# Binder design against a hemerythrin domain-containing protein

The target is a hemerythrin domain-containing protein from an unclassified Devosia, possibly a single domain of it.

Target sequence: MVTAATRRRDTMVVHIDESALRRLLAGHDEQLALCDILEQIADGLPKDVDTALCHKTADRLYSVMQLATANERAILGATLTEMGAVRHLDLGRTARRLLRESEEDFSHAEELQDALSTVGSERPAVGTDALGYMLRGFFEARKRRIALEREMVMALLASAA

Starting minibinder: MDEELKKELYEAIESNGSILSRIKAVLKILKKYAKKKGISLPENFQELLQQEEFQKIIDEIFS

Here is the predicted structure of the unmutated complex.
């Protein structure tokens, strides 16, 4: 144990793709700002339906989550696997689960986008009760995922030194 | 958490503008203190995450 830790300090700098980490971390602020707007919309339902805000938010949701998914894929694929190999840990199951959850979250974002973009139309995709549940489910899950990702970044960097 | 350690961590956060630089500065300080106590930070990091005082430091890093 001491020998492995000592060798790590003496012989190598662990390579972490810092640009991928920066992109992930920078994306969190925009995702949290989006979550605040989704909560604002949900808090107004069913009585105060702001159609303009819903439509604007639908476009923003898609673009923000498209980037978030790409950034998550960049970290969870190569970076988590490489860190696991350096630390002699099998992180493959964890990485596959988190990647699957990223895909599911993007799918939910697409559904929520459709729901938001059709608010106020002749044929809304969902009623206001269902929209409220979709909004709250989405922003609560996203906040939890961001917290996990922030802890993961710190753990990765703690292990690199 | 040691009050001097806490002070040092908050000062490091205030001295660094980017989130990544704040994380690195905090980890450097934590590794110094862990080495002084003869423990490895990666092995103790999960326990540290459980502490309410450290969660406040995390909130400050990302503020």
């Amino acid at each position: 144990m001491v020998t492995a830790a000592t060798r790590r300090r003496d012989t190598m700098v662990v390579h972490i793709d810092e640009s991928a980490l920066r992109r992930l971390l920078a994306g969190h602020d925009e995702q949290l700002a989006l979550c605040d707007i989704l909560e604002q919309i949900a808090d107004g339902l069913p009585k105060d339906v702001d159609t303009a805000l819903c439509h604007k938010t639908a476009d923003r949701l898609y673009s923000v989550m498209q980037l978030a998914t790409a950034n998550e894929r960049a970290i969870l694929g190569a970076t988590l696997t490489e860190m696991g190999a350096v630390r002699h840990l099998d992180l493959g199951r964890t990485a596959r689960r988190l990647l699957r959850e990223s895909e599911e979250d993007f799918s939910h974002a697409e559904e929520l986008q459709d729901a938001l973009s059709t608010v106020g139309s002749e044929r809304p995709a969902v009623g206001t009760d269902a929209l409220g549940y979709m909004l709250r489910g989405f922003f609560e899950a996203r906040k939890r995922r961001i917290a996990l990702e922030r802890e993961m970044v710190m753990a990765l960097l703690a292990s690199a030194a | 958490m040691d009050e001097e350690l806490k002070k040092e961590l908050y000062e490091a956060i205030e001295s660094n503008g980017s989130i990544l630089s704040r994380i690195k500065a905090v980890l450097k300080i934590l590794k110094k203190y862990a080495k002084k106590k003869g423990i490895s930070l990666p092995e103790n990091f999960q326990e540290l995450l459980q502490q309410e005082e450290f969660q406040k430091i995390i909130d400050e890093i990302f503020s």

All structures and outcomes here are computed, with each effect inferred by comparing predicted interfaces rather than by measurement.

## 1. L27R

L27R makes the design a far poorer predicted binder than the start. L27, in the binder's second helix, packs against target L157 and A158, whereas with arginine the model finds no reliable binding arrangement. A long, charged side chain probably suits this nonpolar patch badly.

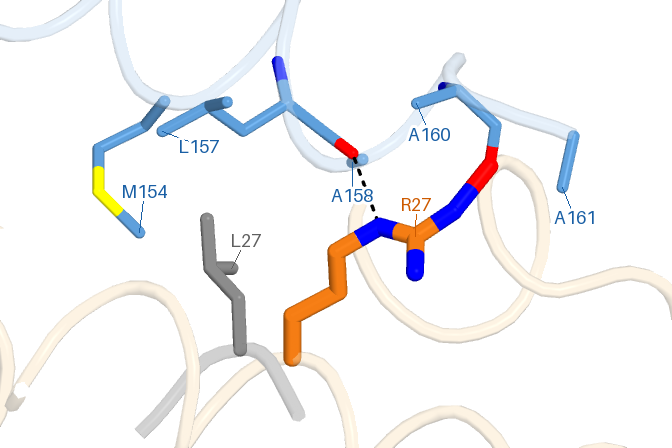
L27R near target M154, L157, A158, A160 and A161, with the old side chain gray, the new one orange and target residues blue. The close-ups each come from a single predicted structure, whose polar contacts are dashed; the text follows the consensus of the predictions, so the two can differ.

## 2. P42V/F45I

With P42V/F45I, both in the binder's third helix, the design is a poorer predicted binder than the start. P42 rests against target S159, while V42 makes no consistent contact. F45 covers target M154 and A155, but I45 only grazes target A158. Binder K31 also loses its hydrogen bond to the backbone of target A158 and its packing on A158 and A161. The shorter isoleucine may lack the ring's reach, though the edits' effects cannot be separated.

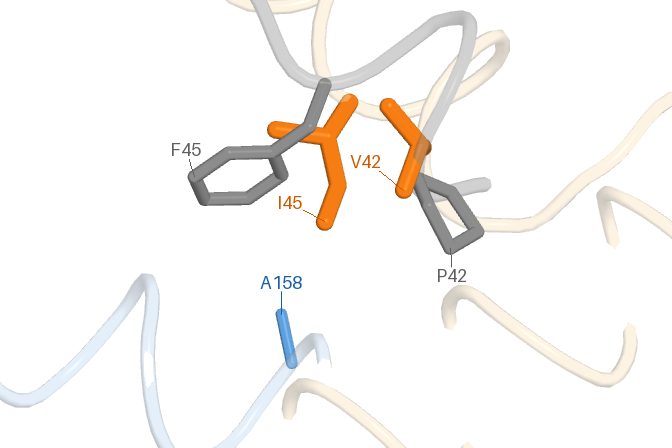
P42V/F45I near target A158, with the old binder laid onto the new pose.

## 3. K24R/F62D

K24R/F62D gives a much poorer predicted binder than the start, and no dependable model of the complex. K24, in the binder's second helix, forms a salt bridge with target E18, close to the like charge of target R22. F62, in the fourth helix, packs against target L25, R150 and M154. Arginine preserves the charge at 24, whereas aspartate replaces a large nonpolar ring with a small acid, making F62D the likelier cause.

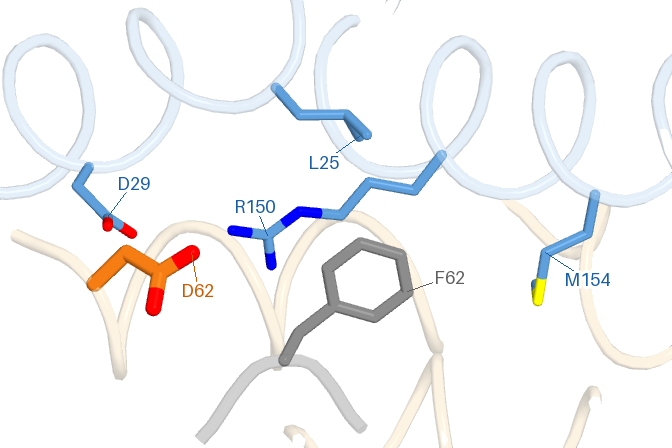
F62D near target L25, D29, R150 and M154, with the variant laid onto the earlier design's pose.

## 4. F45Y

F45Y yields a better predicted binder than the start and is carried forward. The ring stays on target M154, but its other partner changes from A155 to A158. Elsewhere, binder L41 now packs on target A161 and binder I61 on target M154, while binder K31 gives up its hydrogen bond and packing around target A158 and A161.

Tyrosine retains the aromatic face and adds a hydroxyl, for which no hydrogen bond to the target appears. The benefit therefore seems to come from rearranged packing. Design 2 loses the same K31 contacts with the opposite outcome, so they are a poor guide on their own.

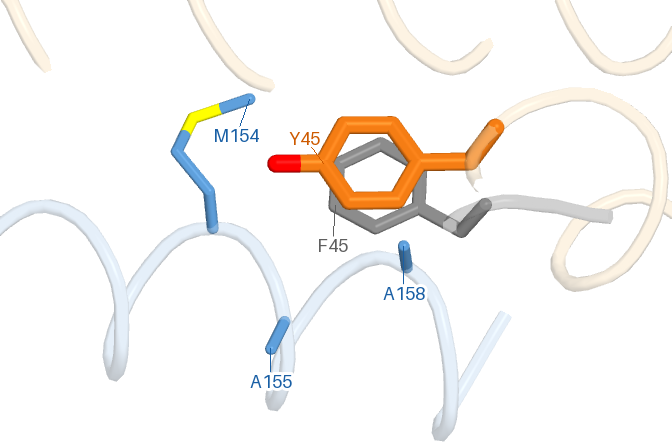
F45Y near target M154, A155 and A158, with the old binder laid onto the new pose.

## 5. P42Q

After P42Q, predicted binding is about level with the best design so far, and the edit is not kept. In the F45Y design, P42 only brushes target A158 and S159. Glutamine instead hydrogen-bonds to target R87. Such a bond may gain little at the interface's edge, where water can satisfy both partners.

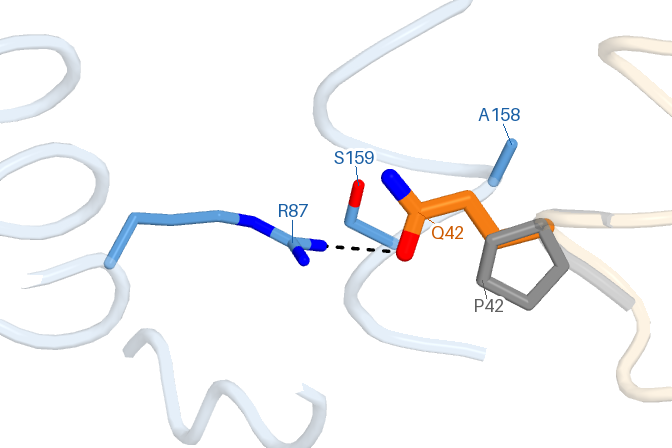
P42Q near target R87, A158 and S159.

## 6. L20M/I23M

The second-helix edits L20M/I23M make a poorer predicted binder than the best design so far. L20 packs on target R22, and M20 extends this to L21 and L25. I23 packs on target M154 and L157, and M23 adds L25 and V153. Binder L27 gains contact with target M154, while binder F62 loses it.

Wider contact is thus no guarantee of a better fit. The flexible methionines may cost more to hold in place, or may disturb F62, but neither edit can be singled out.

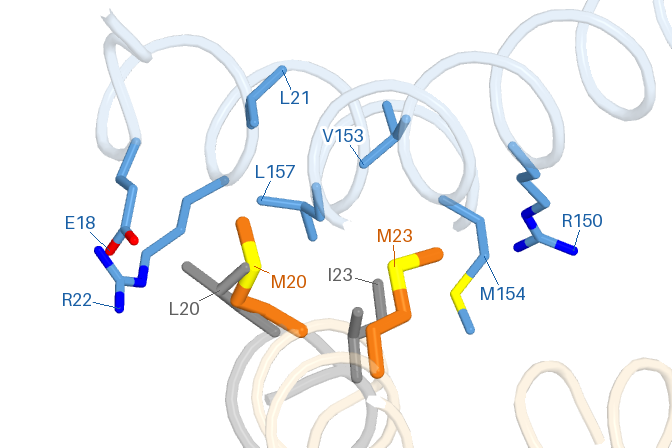
L20M/I23M near target E18, L21, R22, R150, V153, M154 and L157.

## 7. L27I/I61Y

L27I/I61Y is a far poorer predicted binder than the best design so far, with no convincing placement on the target. Before the edits, binder L27 lies against target L157 and A158, and I61, in the fourth helix, against target M154. Isoleucine branches closer to the backbone than leucine, and tyrosine is much bulkier than isoleucine. Either change of shape could upset the packing.

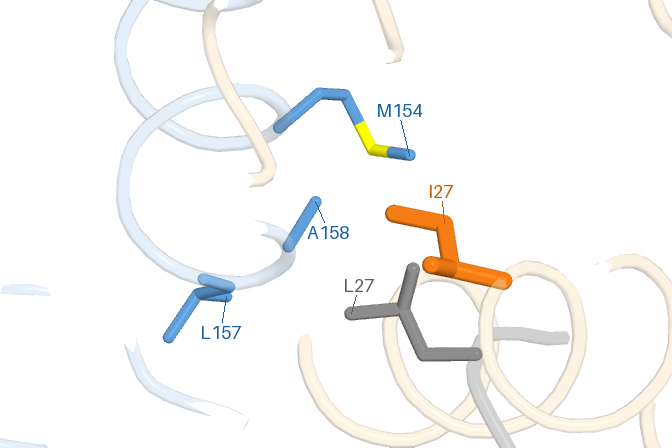
L27I near target M154, L157 and A158, with the variant laid onto the earlier design's pose.

## 8. L20V/Y45L

Combining L20V/Y45L produces a much poorer predicted binder than the best design so far. V20 keeps the leucine's contact with target R22. L45, however, only skims target M154, A155 and A158, where the tyrosine packs on M154 and A158. The contacts gained with F45Y, binder L41 on target A161 and binder I61 on target M154, also disappear. As in design 2, this suggests that position 45 needs a ring, though the shorter valine may contribute.

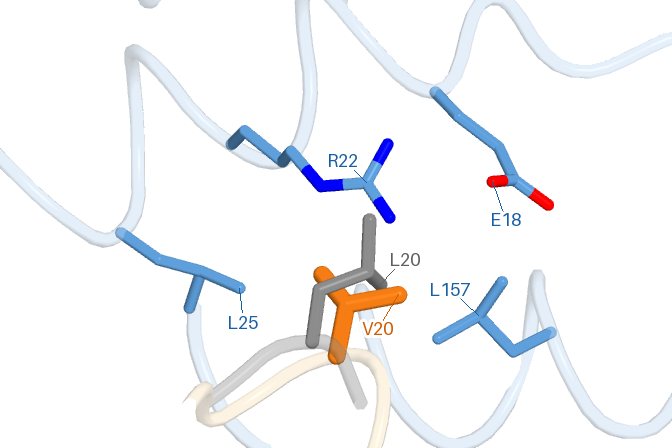
L20V near target E18, R22, L25 and L157.

## 9. I23W

I23W alone makes a far poorer predicted binder than the best design so far. Binder I23 fits against target M154 and L157, and with tryptophan the complex cannot be modelled with confidence. Both residues are hydrophobic, so the likely problem is a large, rigid double ring in a space suited to a compact side chain.

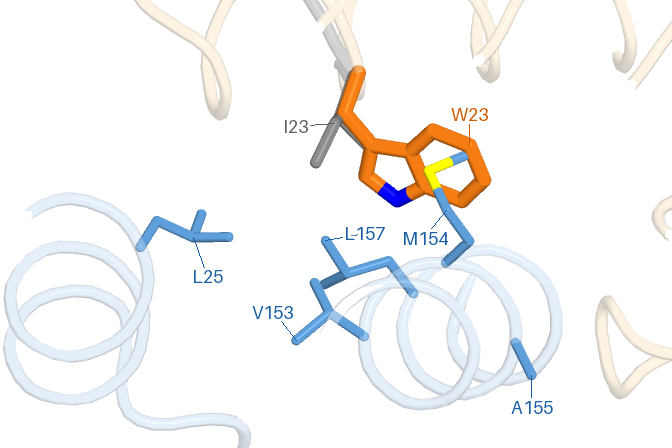
I23W near target L25, V153, M154, A155 and L157, with the variant laid onto the earlier design's pose.

## 10. F62L

The F62L design is a much poorer predicted binder than the best design so far. Binder F62 packs against target R150 and M154, and leucine leaves the binder's placement uncertain. Nonpolar character alone appears insufficient here. A broad, flat ring can lie along arginine and methionine side chains in a way that leucine probably cannot match.

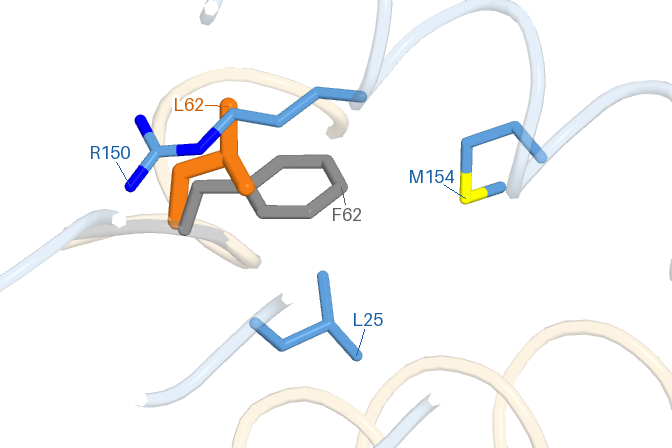
F62L near target L25, R150 and M154, with the variant laid onto the earlier design's pose.

## 11. I23K/F62M

I23K/F62M also gives a far poorer predicted binder than the best design so far, without a reliable bound arrangement. Lysine brings a charge to the binder position that faces nonpolar target M154 and L157. Methionine removes the ring that lies on target R150 and M154. Both positions have already proved sensitive to single edits, so either could account for the result.

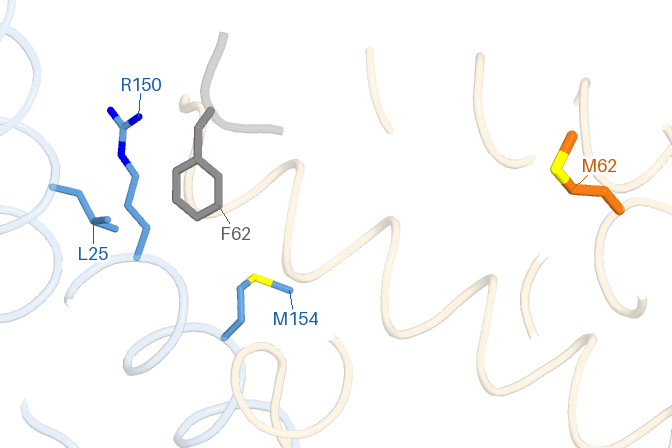
F62M near target L25, R150 and M154, with the variant laid onto the earlier design's pose.

## 12. I19K/L41V

With I19K/L41V, the design is a better predicted binder than the best design so far, and both edits are carried forward alongside F45Y. In the binder's second helix, K19 preserves the isoleucine's packing on target L25 and adds a salt bridge to target D29. In the third, V41 touches target A158 as well as the leucine's partner, A161. Binder F62 also regains contact with target L25.

Lysine seems well matched to this spot, with a hydrocarbon stem for the target's leucine and a charged tip for its aspartate. The smaller valine may settle more closely against the target's alanines. How the gain divides between the edits is unknown.

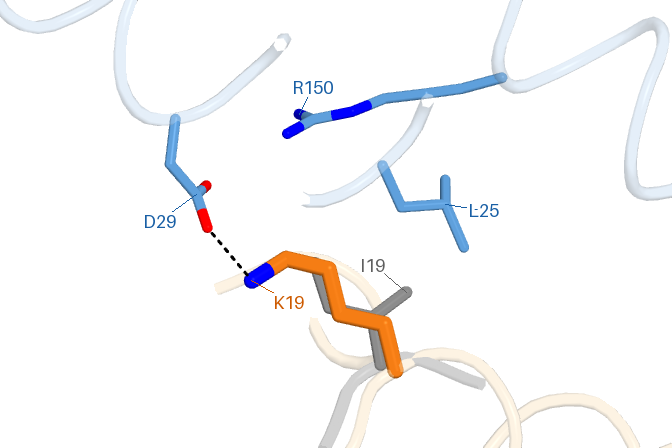
I19K near target L25, D29 and R150.

## 13. L20I

L20I is a poorer predicted binder than the best design so far, which is now design 12. Here binder L20 packs on target E18 and R22, while isoleucine keeps E18 and trades R22 for L21. Binder K24 no longer sits near target R22, but relief from that like charge does not rescue the design. Leucine's shape may simply fit best, which would agree with the pairs containing methionine or valine here.

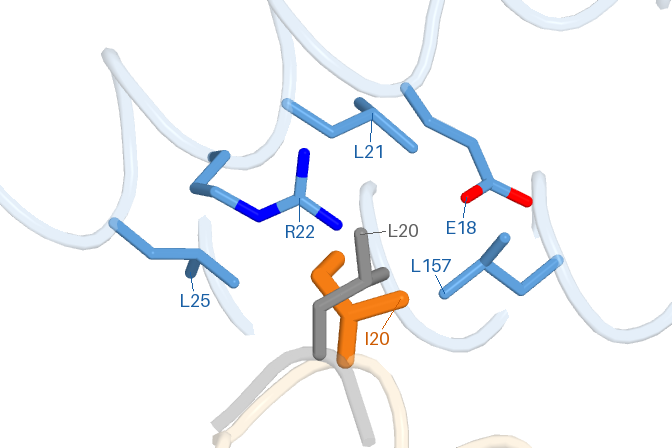
L20I near target E18, L21, R22, L25 and L157.

## 14. L20I/K24F

Pairing L20I/K24F makes a far poorer predicted binder than the best design so far, and the model no longer places it with confidence. Besides altering binder L20's packing on target E18 and R22, the pair removes the lysine that forms a salt bridge with target E18. Since L20I alone costs less, K24F appears to add the further damage, plausibly by putting a bulky nonpolar ring between charged target residues.

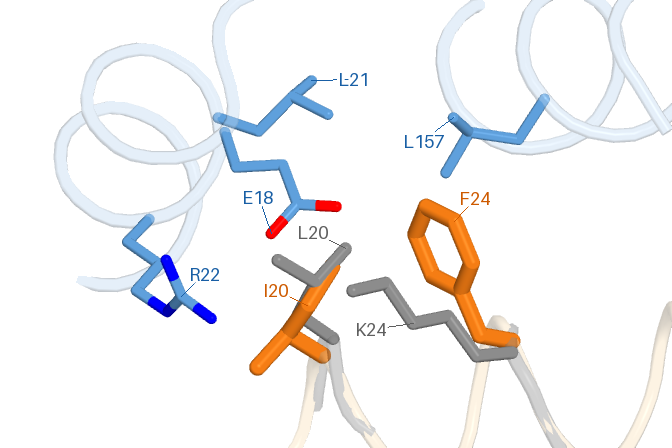
L20I/K24F near target E18, L21, R22 and L157, with the variant laid onto the earlier design's pose.

## 15. P42L

P42L leaves predicted binding about the same as for the best design so far and is not retained. Binder P42 makes only glancing contact with target R87, A158 and S159, whereas leucine packs on A158 and S159. Together with P42Q, this suggests a peripheral position where added contact, polar or nonpolar, matters little.

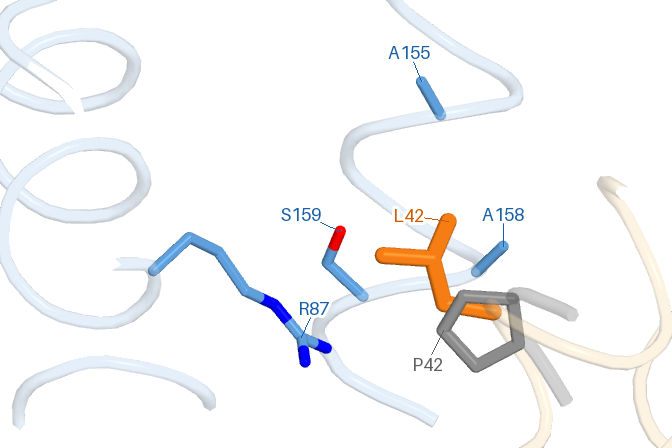
P42L near target R87, A155, A158 and S159.

## 16. Q46L

Q46L is neither an appreciably better nor a poorer predicted binder than the best design so far, and it is not kept. Neither glutamine nor leucine at this site in the binder's third helix makes lasting contact with the target, which probably explains the indifference.

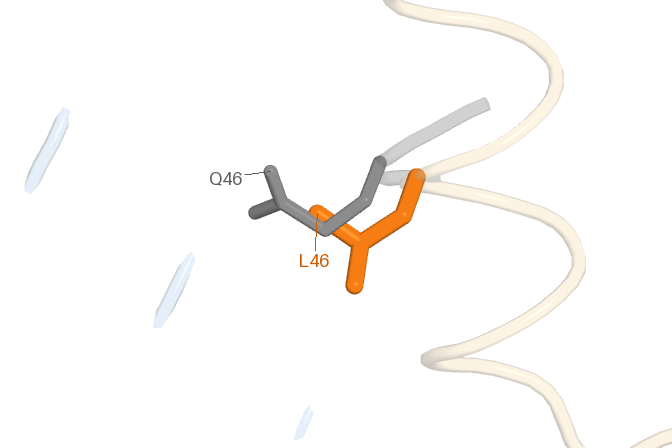
Q46L, with no target residue close enough to be drawn.

## The final design

The best overall is design 12, which carries I19K/L41V/F45Y. It is a better predicted binder than the start, and its interface is modelled with confidence.

Final sequence: MDEELKKELYEAIESNGSKLSRIKAVLKILKKYAKKKGISVPENYQELLQQEEFQKIIDEIFS

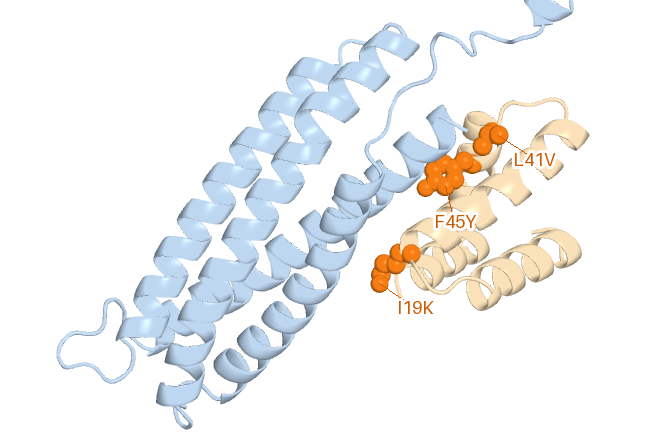
The whole final complex, with the target pale blue, the binder pale orange and side chains that differ from the start as orange spheres.

## What this target wants from a binder

The predictions favor close, shape-specific packing around target M154, L157 and A158. Binder I23, Y45, I58, I61 and F62 all converge on target M154, while binder L27 covers target L157 and A158. The preferred side chains are a compact aliphatic one at 23, leucine at 27, and aromatic rings at 45 and 62, with tyrosine ahead of phenylalanine at 45.

Around this core, the models favor leucine at binder position 20, and lysines at 19 and 24 to pair with target D29 and E18. Valine at binder position 41 suits target A158 and A161, although its contribution is not separated from that of K19. Binder positions 42 and 46 offer little predicted gain.

The predictions argue against charge at binder position 27, great bulk at 23, loss of the ring at 62 or, on evidence from paired edits, at 45, and a nonpolar ring in place of K24. Even conservative hydrophobic swaps can weaken predicted binding, so side-chain shape deserves more attention than added contact.